Side-chain swaps in a minibinder against protein cim

The target was protein cim from Enterobacterales: MIIEKIAEHISMAEAAQDWLRQRGSRVTDIRVFMRRPLLEIACPPAELVQRATRIIERCETGTRSVWIASLNDCQIIWR

The starting minibinder had 93 residues: SIVEENLEKWRKLRERVRKSGLSRSDKVVLVAFISVVIGEVEEKGPEDVTDEELMKLMFKRIEGRLKSKEAKAFLKEFEGLIKEFAKEIKAAQ

The predicted pose of the binder on its target:
Amino acid sequence: MIIEKIAEHISMAEAAQDWLRQRGSRVTDIRVFMRRPLLEIACPPAELVQRATRIIERCETGTRSVWIASLNDCQIIWR
Amino acid sequence: SIVEENLEKWRKLRERVRKSGLSRSDKVVLVAFISVVIGEVEEKGPEDVTDEELMKLMFKRIEGRLKSKEAKAFLKEFEGLIKEFAKEIKAAQ
Repeated sequence: MIIEKIAEHISMAEAAQDWLRQRGSRVTDIRVFMRRPLLEIACPPAELVQRATRIIERCETGTRSVWIASLNDCQIIWR
Repeated sequence: SIVEENLEKWRKLRERVRKSGLSRSDKVVLVAFISVVIGEVEEKGPEDVTDEELMKLMFKRIEGRLKSKEAKAFLKEFEGLIKEFAKEIKAAQ
């Protein structure tokens, strides 16, 4: 049911944002990717850094590293 | 198509929300809401989104989570787009 999906996504994103804020991180952008919230952050906490995976992002000016980790069923990224 | 044209309008509104001066809290709510609606239409088609009573309840619940008048104005604009979509789908049947 669409109402339940909306409530679930909002709840997951809000919980992740609160967890990150408590650890000094800031959410700088929010999107949805593969039906999960995708939060771009600044100042990633050590708990996420130690389990992050590096991926290569292709863009028009070349390639860049992007770090990705999971939190509360959200995808968290930073550069 | 009617569906594709409306999806593009909703994506553009979502982008305006992302680039706005809204608080992160209000952006989280609006971006998530618009994105789930887009995903439902892309995956399952328009049925739930064209249910006027369901959508009215949903928009009321989302409004209750927003803090600023500016965020509520974005929500009202999205509601208008959904109502227009529902009319267009109904007219095409």

All structures and binding effects described here were computed, not measured.

The first variant combined L54Y and M58L in the binder's fourth helix. The starting design had no reliable docking position, so its contacts were unknown. With these swaps, the target was predicted to be held far more tightly, and the variant became the incumbent, the design to beat. Tyr54 lay against target Met1 and Ile2 and hydrogen-bonded to the Ile2 backbone, while Leu58 met Ile2, Ile3 and Ile6. Together they probably suited this greasy end of the target.

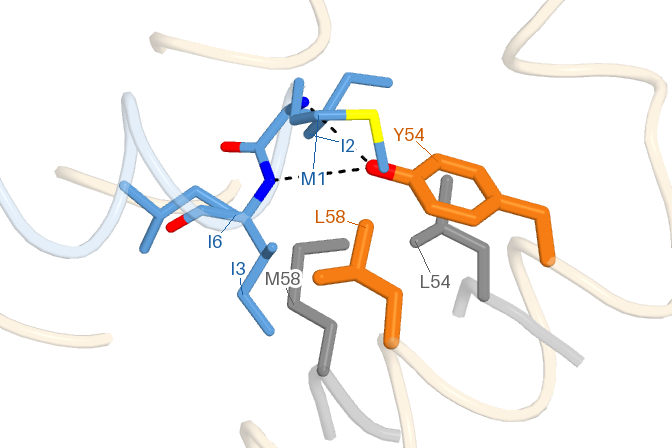
L54Y and M58L, with old side chains in gray, new ones in orange, and target Met1, Ile2, Ile3 and Ile6 in blue. The close-ups each come from a single predicted structure, whose polar contacts are dashed; some don't hold up in repeat predictions, and the text doesn't count them.

Next came G39E, in the second helix, with L58M. Gly39 had grazed target Arg35, and Leu58 had covered the three isoleucines. In the model, the pair greatly weakened binding. No dependable complex emerged, so contacts could not show which swap was responsible.

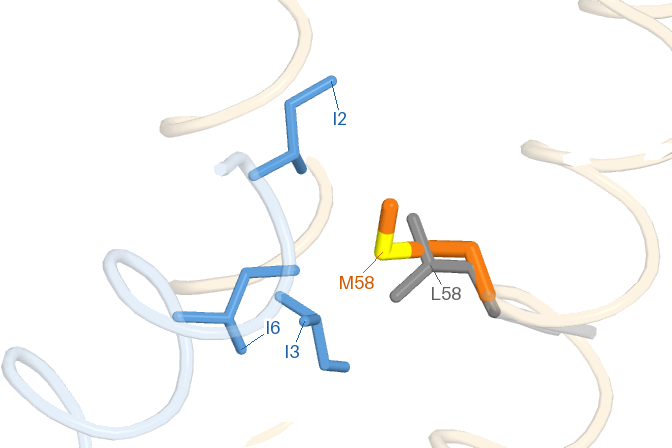
L58M beside target Ile2, Ile3 and Ile6.

S35A removed the hydroxyl from a second-helix serine that rested on target Val32. This binder was a far weaker predicted hit than the incumbent. It could not be placed reliably, which suggested that the hydroxyl mattered without revealing why.

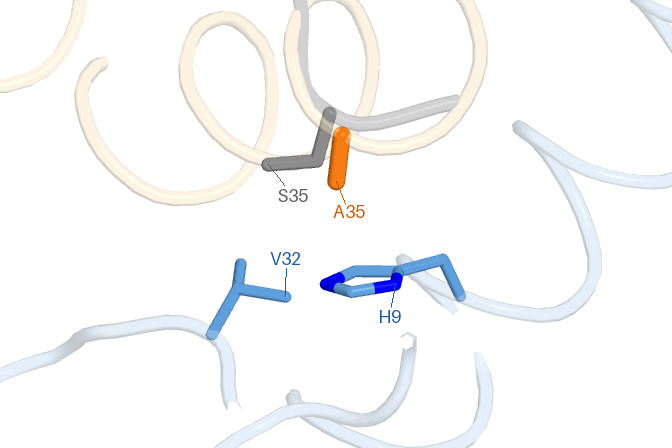
S35A, overlaid on the earlier design's pose, near target His9 and Val32.

R24M replaced a second-helix arginine lying against target Val27 and Ile30. Its computed binding was judged better, and it became the incumbent. Met24 kept both contacts and added target Thr28. A flexible, uncharged side chain plausibly suited the nonpolar groups on this strand.

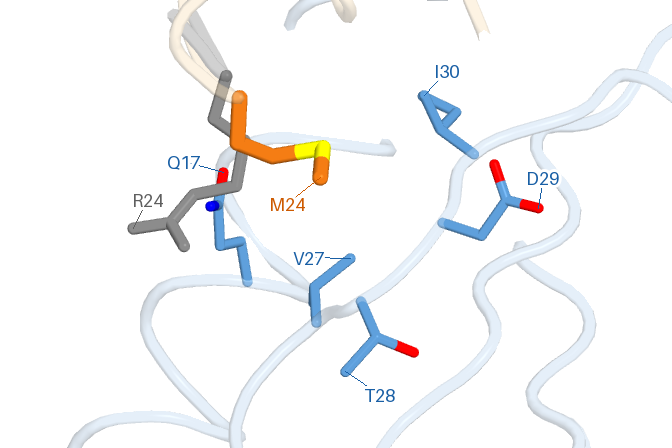
R24M with target Gln17, Val27, Thr28, Asp29 and Ile30.

L58M and R61Q changed the fourth helix, where Leu58 touched target Ile2, Ile3 and Ile6, and Arg61 touched Ile3. The modelled interaction lost much of its strength. Both new residues kept those partners, while binder Val31 gained target Arg31 and binder Ala32 lost target His9. These small shifts did not clearly explain the drop.

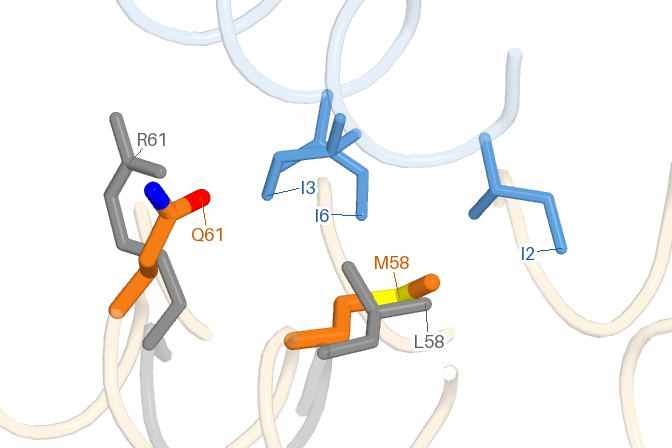
L58M and R61Q beside target Ile2, Ile3 and Ile6.

E43Y came with Y54M. Glu43, in the second helix, had formed a salt bridge with target Arg35, and Tyr54 had bonded to the target's Ile2 backbone. Adopting both was expected to loosen the hold greatly. Tyr43 only brushed Arg35, and Met54 touched Ile2 without the hydrogen bond. Either lost polar link could have been costly.

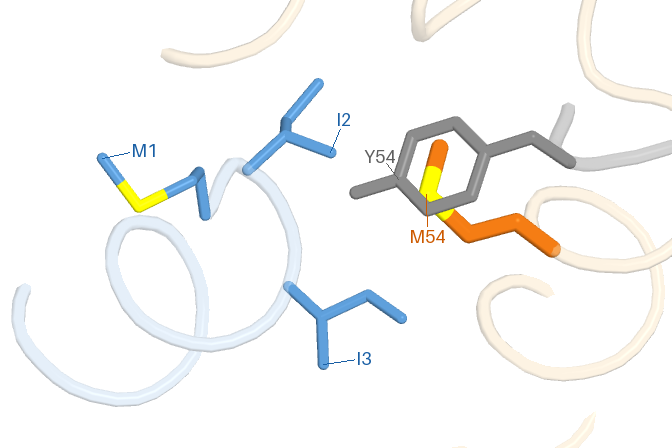
Y54M near target Met1, Ile2 and Ile3.

Y54V changed only the tyrosine that sat on target Ile2. The swap sharply weakened predicted binding. Val54 touched target Ile3 instead and made no hydrogen bond, suggesting that the site benefited from tyrosine's reach and hydroxyl.

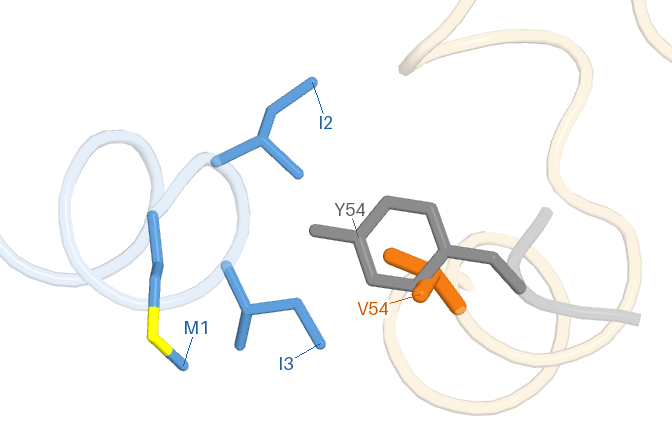
Y54V near target Met1, Ile2 and Ile3.

V28L was paired with R65K. Second-helix Val28 had contacted target Ile10, Ala13 and Ile30, while fourth-helix Arg65 had leaned on Ile10 and formed a salt bridge with Glu14. The result was a far weaker computed hit. Leu28 lost Ile10, and Lys65 scarcely reached it and made no salt bridge. Both swaps preserved chemical character, so shape may have been the difficulty.

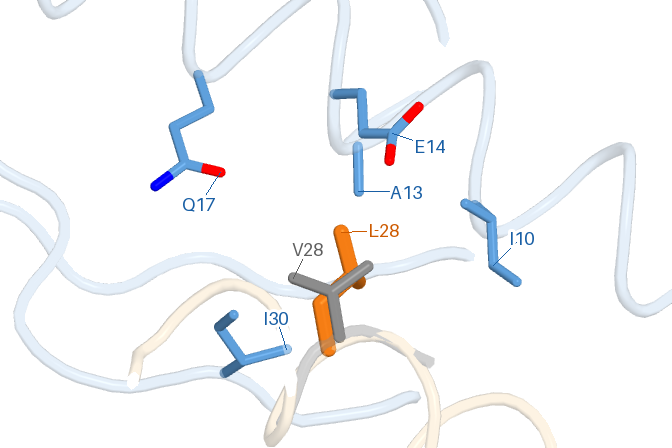
V28L among target Ile10, Ala13, Glu14, Gln17 and Ile30.

Another variant joined R18E to L58M. First-helix Arg18 had formed a salt bridge with target Asp29 and lain against the like-charged Arg31, while Leu58 sat on the isoleucine cluster. Predicted binding was judged far worse. Met58 kept its partners, and Glu18 kept only Arg31. Placing an acid near Asp29 may have hurt, though the methionine could also have contributed.

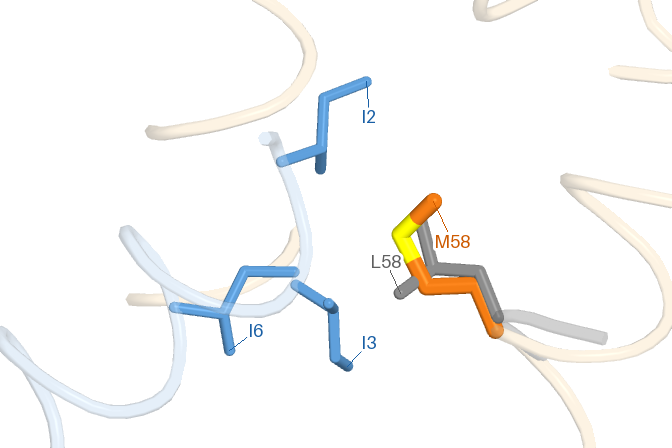
L58M against target Ile2, Ile3 and Ile6.

R18W and V31E replaced that same arginine and a second-helix valine that skimmed target Ile30 and Val32. The modelled interaction fell far below the incumbent's. Trp18 stayed on target Arg31 and hydrogen-bonded to Asp29, and Glu31 bonded to the Val32 backbone. Those bonds perhaps could not repay a lost salt bridge and a charge drawn partly out of water.

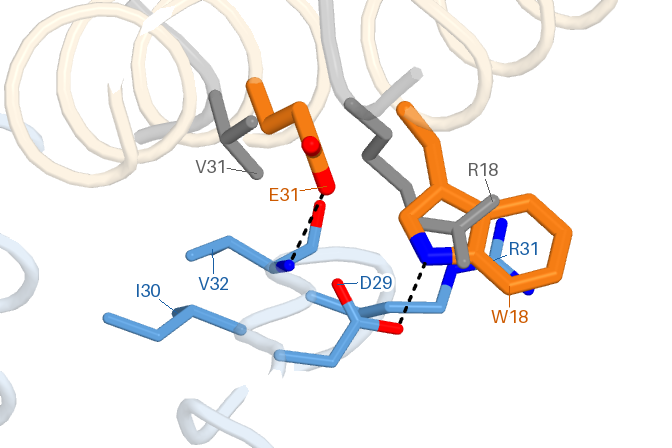
R18W and V31E along target Asp29, Ile30, Arg31 and Val32.

V37F enlarged a second-helix residue that only just reached target Ile2. With it, the target was predicted to be held far more weakly. Phe37 pressed against Ile2, but binder Leu58 and Ile62 both lost target Ile6. The ring may have nudged the neighboring helix out of place.

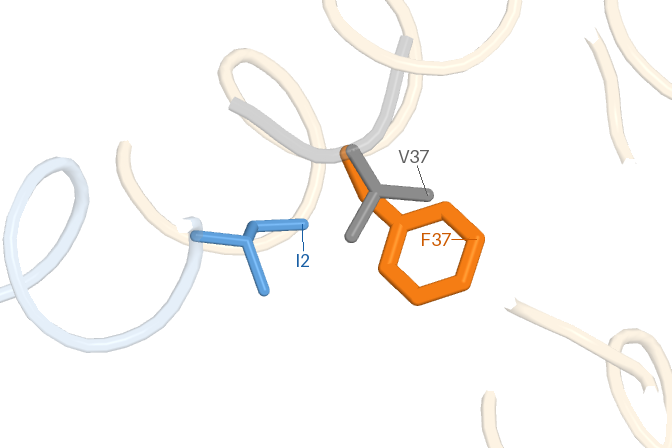
V37F beside target Ile2.

R61M removed the charge from a residue resting on target Ile3. This weakened binding in the model. Met61 still touched Ile3, and binder Tyr54 gained a bond to its backbone, but contacts with target Ile6 and His9 were rearranged. No clear cause stood out.

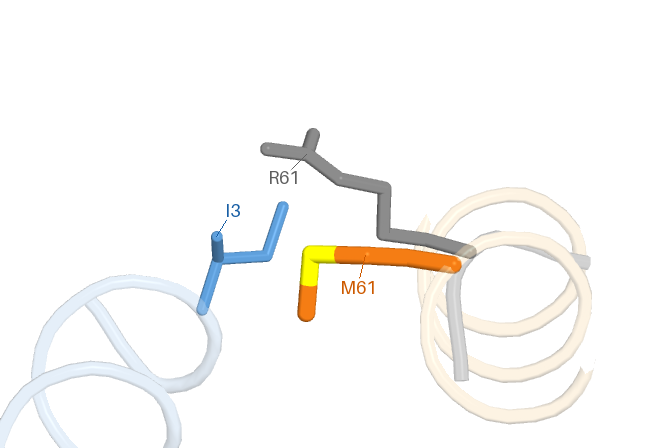
R61M beside target Ile3.

V29L lengthened a second-helix side chain seated on target Ile10. This binder was a much weaker predicted hit. Leu29 kept that contact, but binder Val28, Ala32 and Leu58 lost target Ile10, His9 and Ile6, respectively. There was probably little room for the extra carbon.

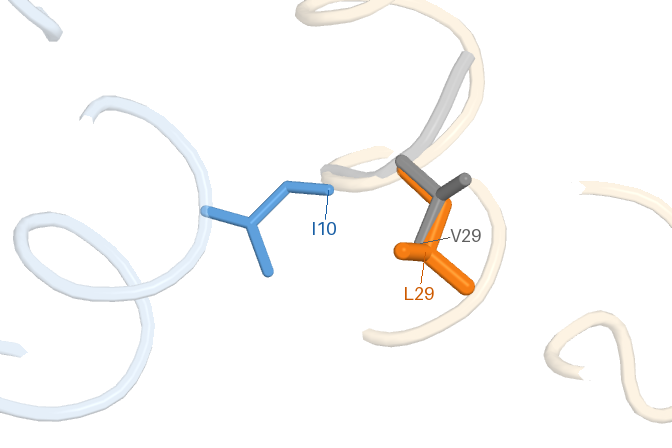
V29L against target Ile10.

F33A removed a second-helix ring that touched target Ile6. Computed binding was judged better, making this the incumbent. Ala33 still reached Ile6, and binder Ala32 gained target Ile10, although binder Ile62 lost Ile6. The smaller residue may have let the helix settle closer.

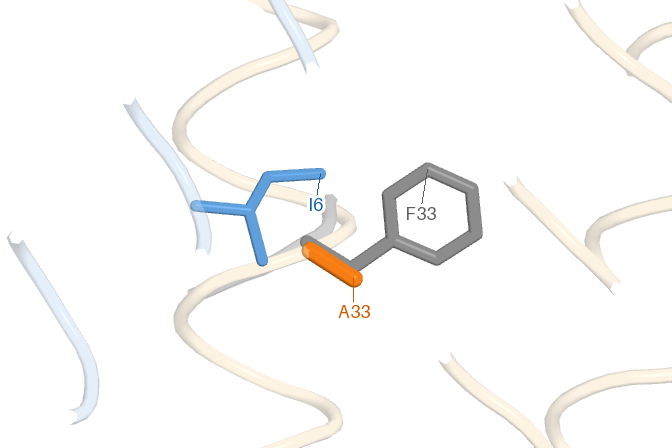
F33A against target Ile6.

V28Y and V36Q both altered the second helix. Val28 had touched target Ile10, Ala13 and Ile30, and Val36 had touched Lys5 and Ile6. The predicted interaction lost a great deal of strength. Tyr28 traded Ile10 for a hydrogen bond to target Gln17, and Gln36 kept its partners, while binder Ala32 and Glu40 slipped off Ile10 and Lys5. The bulky ring, or a polar amide beside Ile6, could have been responsible.

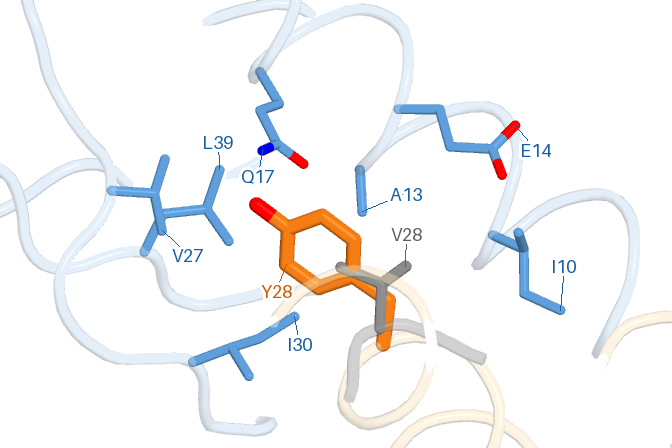
V28Y among target Ile10, Ala13, Gln17 and Ile30.

V28I and A32I changed that same Val28 and an alanine one turn along, which touched target His9 and Ile10. With both adopted, the target was expected to be held more tightly, and the pair was kept. Ile28 met target Gln17 and Ile30, Ile32 added target Pro37 to the alanine's partners, and binder Leu57 gained target Ile3. The branched side chains probably filled spare space, though neither was tested alone.

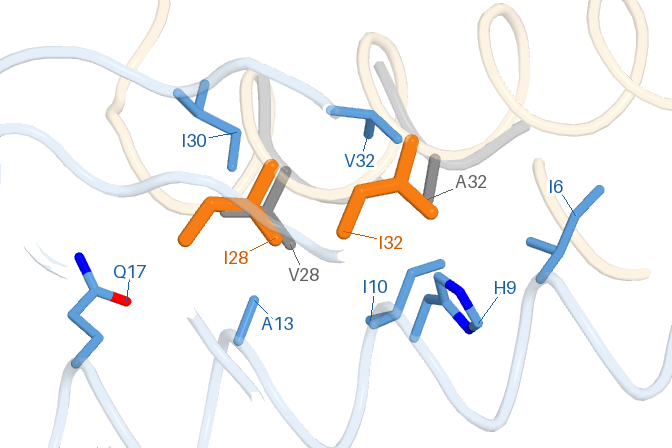
V28I and A32I with target His9, Ile10, Gln17 and Ile30.

The best design overall carried R24M, V28I, A32I, F33A, L54Y and M58L, and was predicted to bind far better than the start, with a confidently modelled interface: SIVEENLEKWRKLRERVRKSGLSMSDKIVLVIAISVVIGEVEEKGPEDVTDEEYMKLLFKRIEGRLKSKEAKAFLKEFEGLIKEFAKEIKAAQ

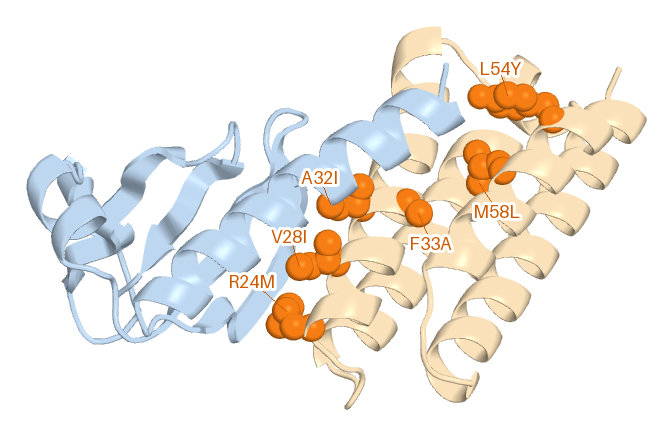
The final complex, with the target in pale blue, the binder in pale orange and side chains that differ from the start as orange spheres.

The predictions favored a closely fitted nonpolar face against the target's Ile2, Ile3, Ile6 and Ile10. On the binder's fourth helix, that meant Leu58 alongside Tyr54, which supplied both packing and hydrogen bonds to the target backbone. On the second helix, it meant compact residues at 29, 33 and 37, serine at 35, and the isoleucine pair at 28 and 32, with Met24 reaching along the target strand. Around this core, binder Arg18, Glu40 and Glu43 formed salt bridges with target Asp29, Lys5 and Arg35, respectively.

Single swaps in the model argued against more bulk at binder positions 29 and 37, alanine at 35, valine at 54 and methionine at 61. Methionine at 58, leucine or tyrosine at 28, and giving up the salt bridge at 18 or 43 also fared badly, but only alongside other swaps, so those warnings were less certain.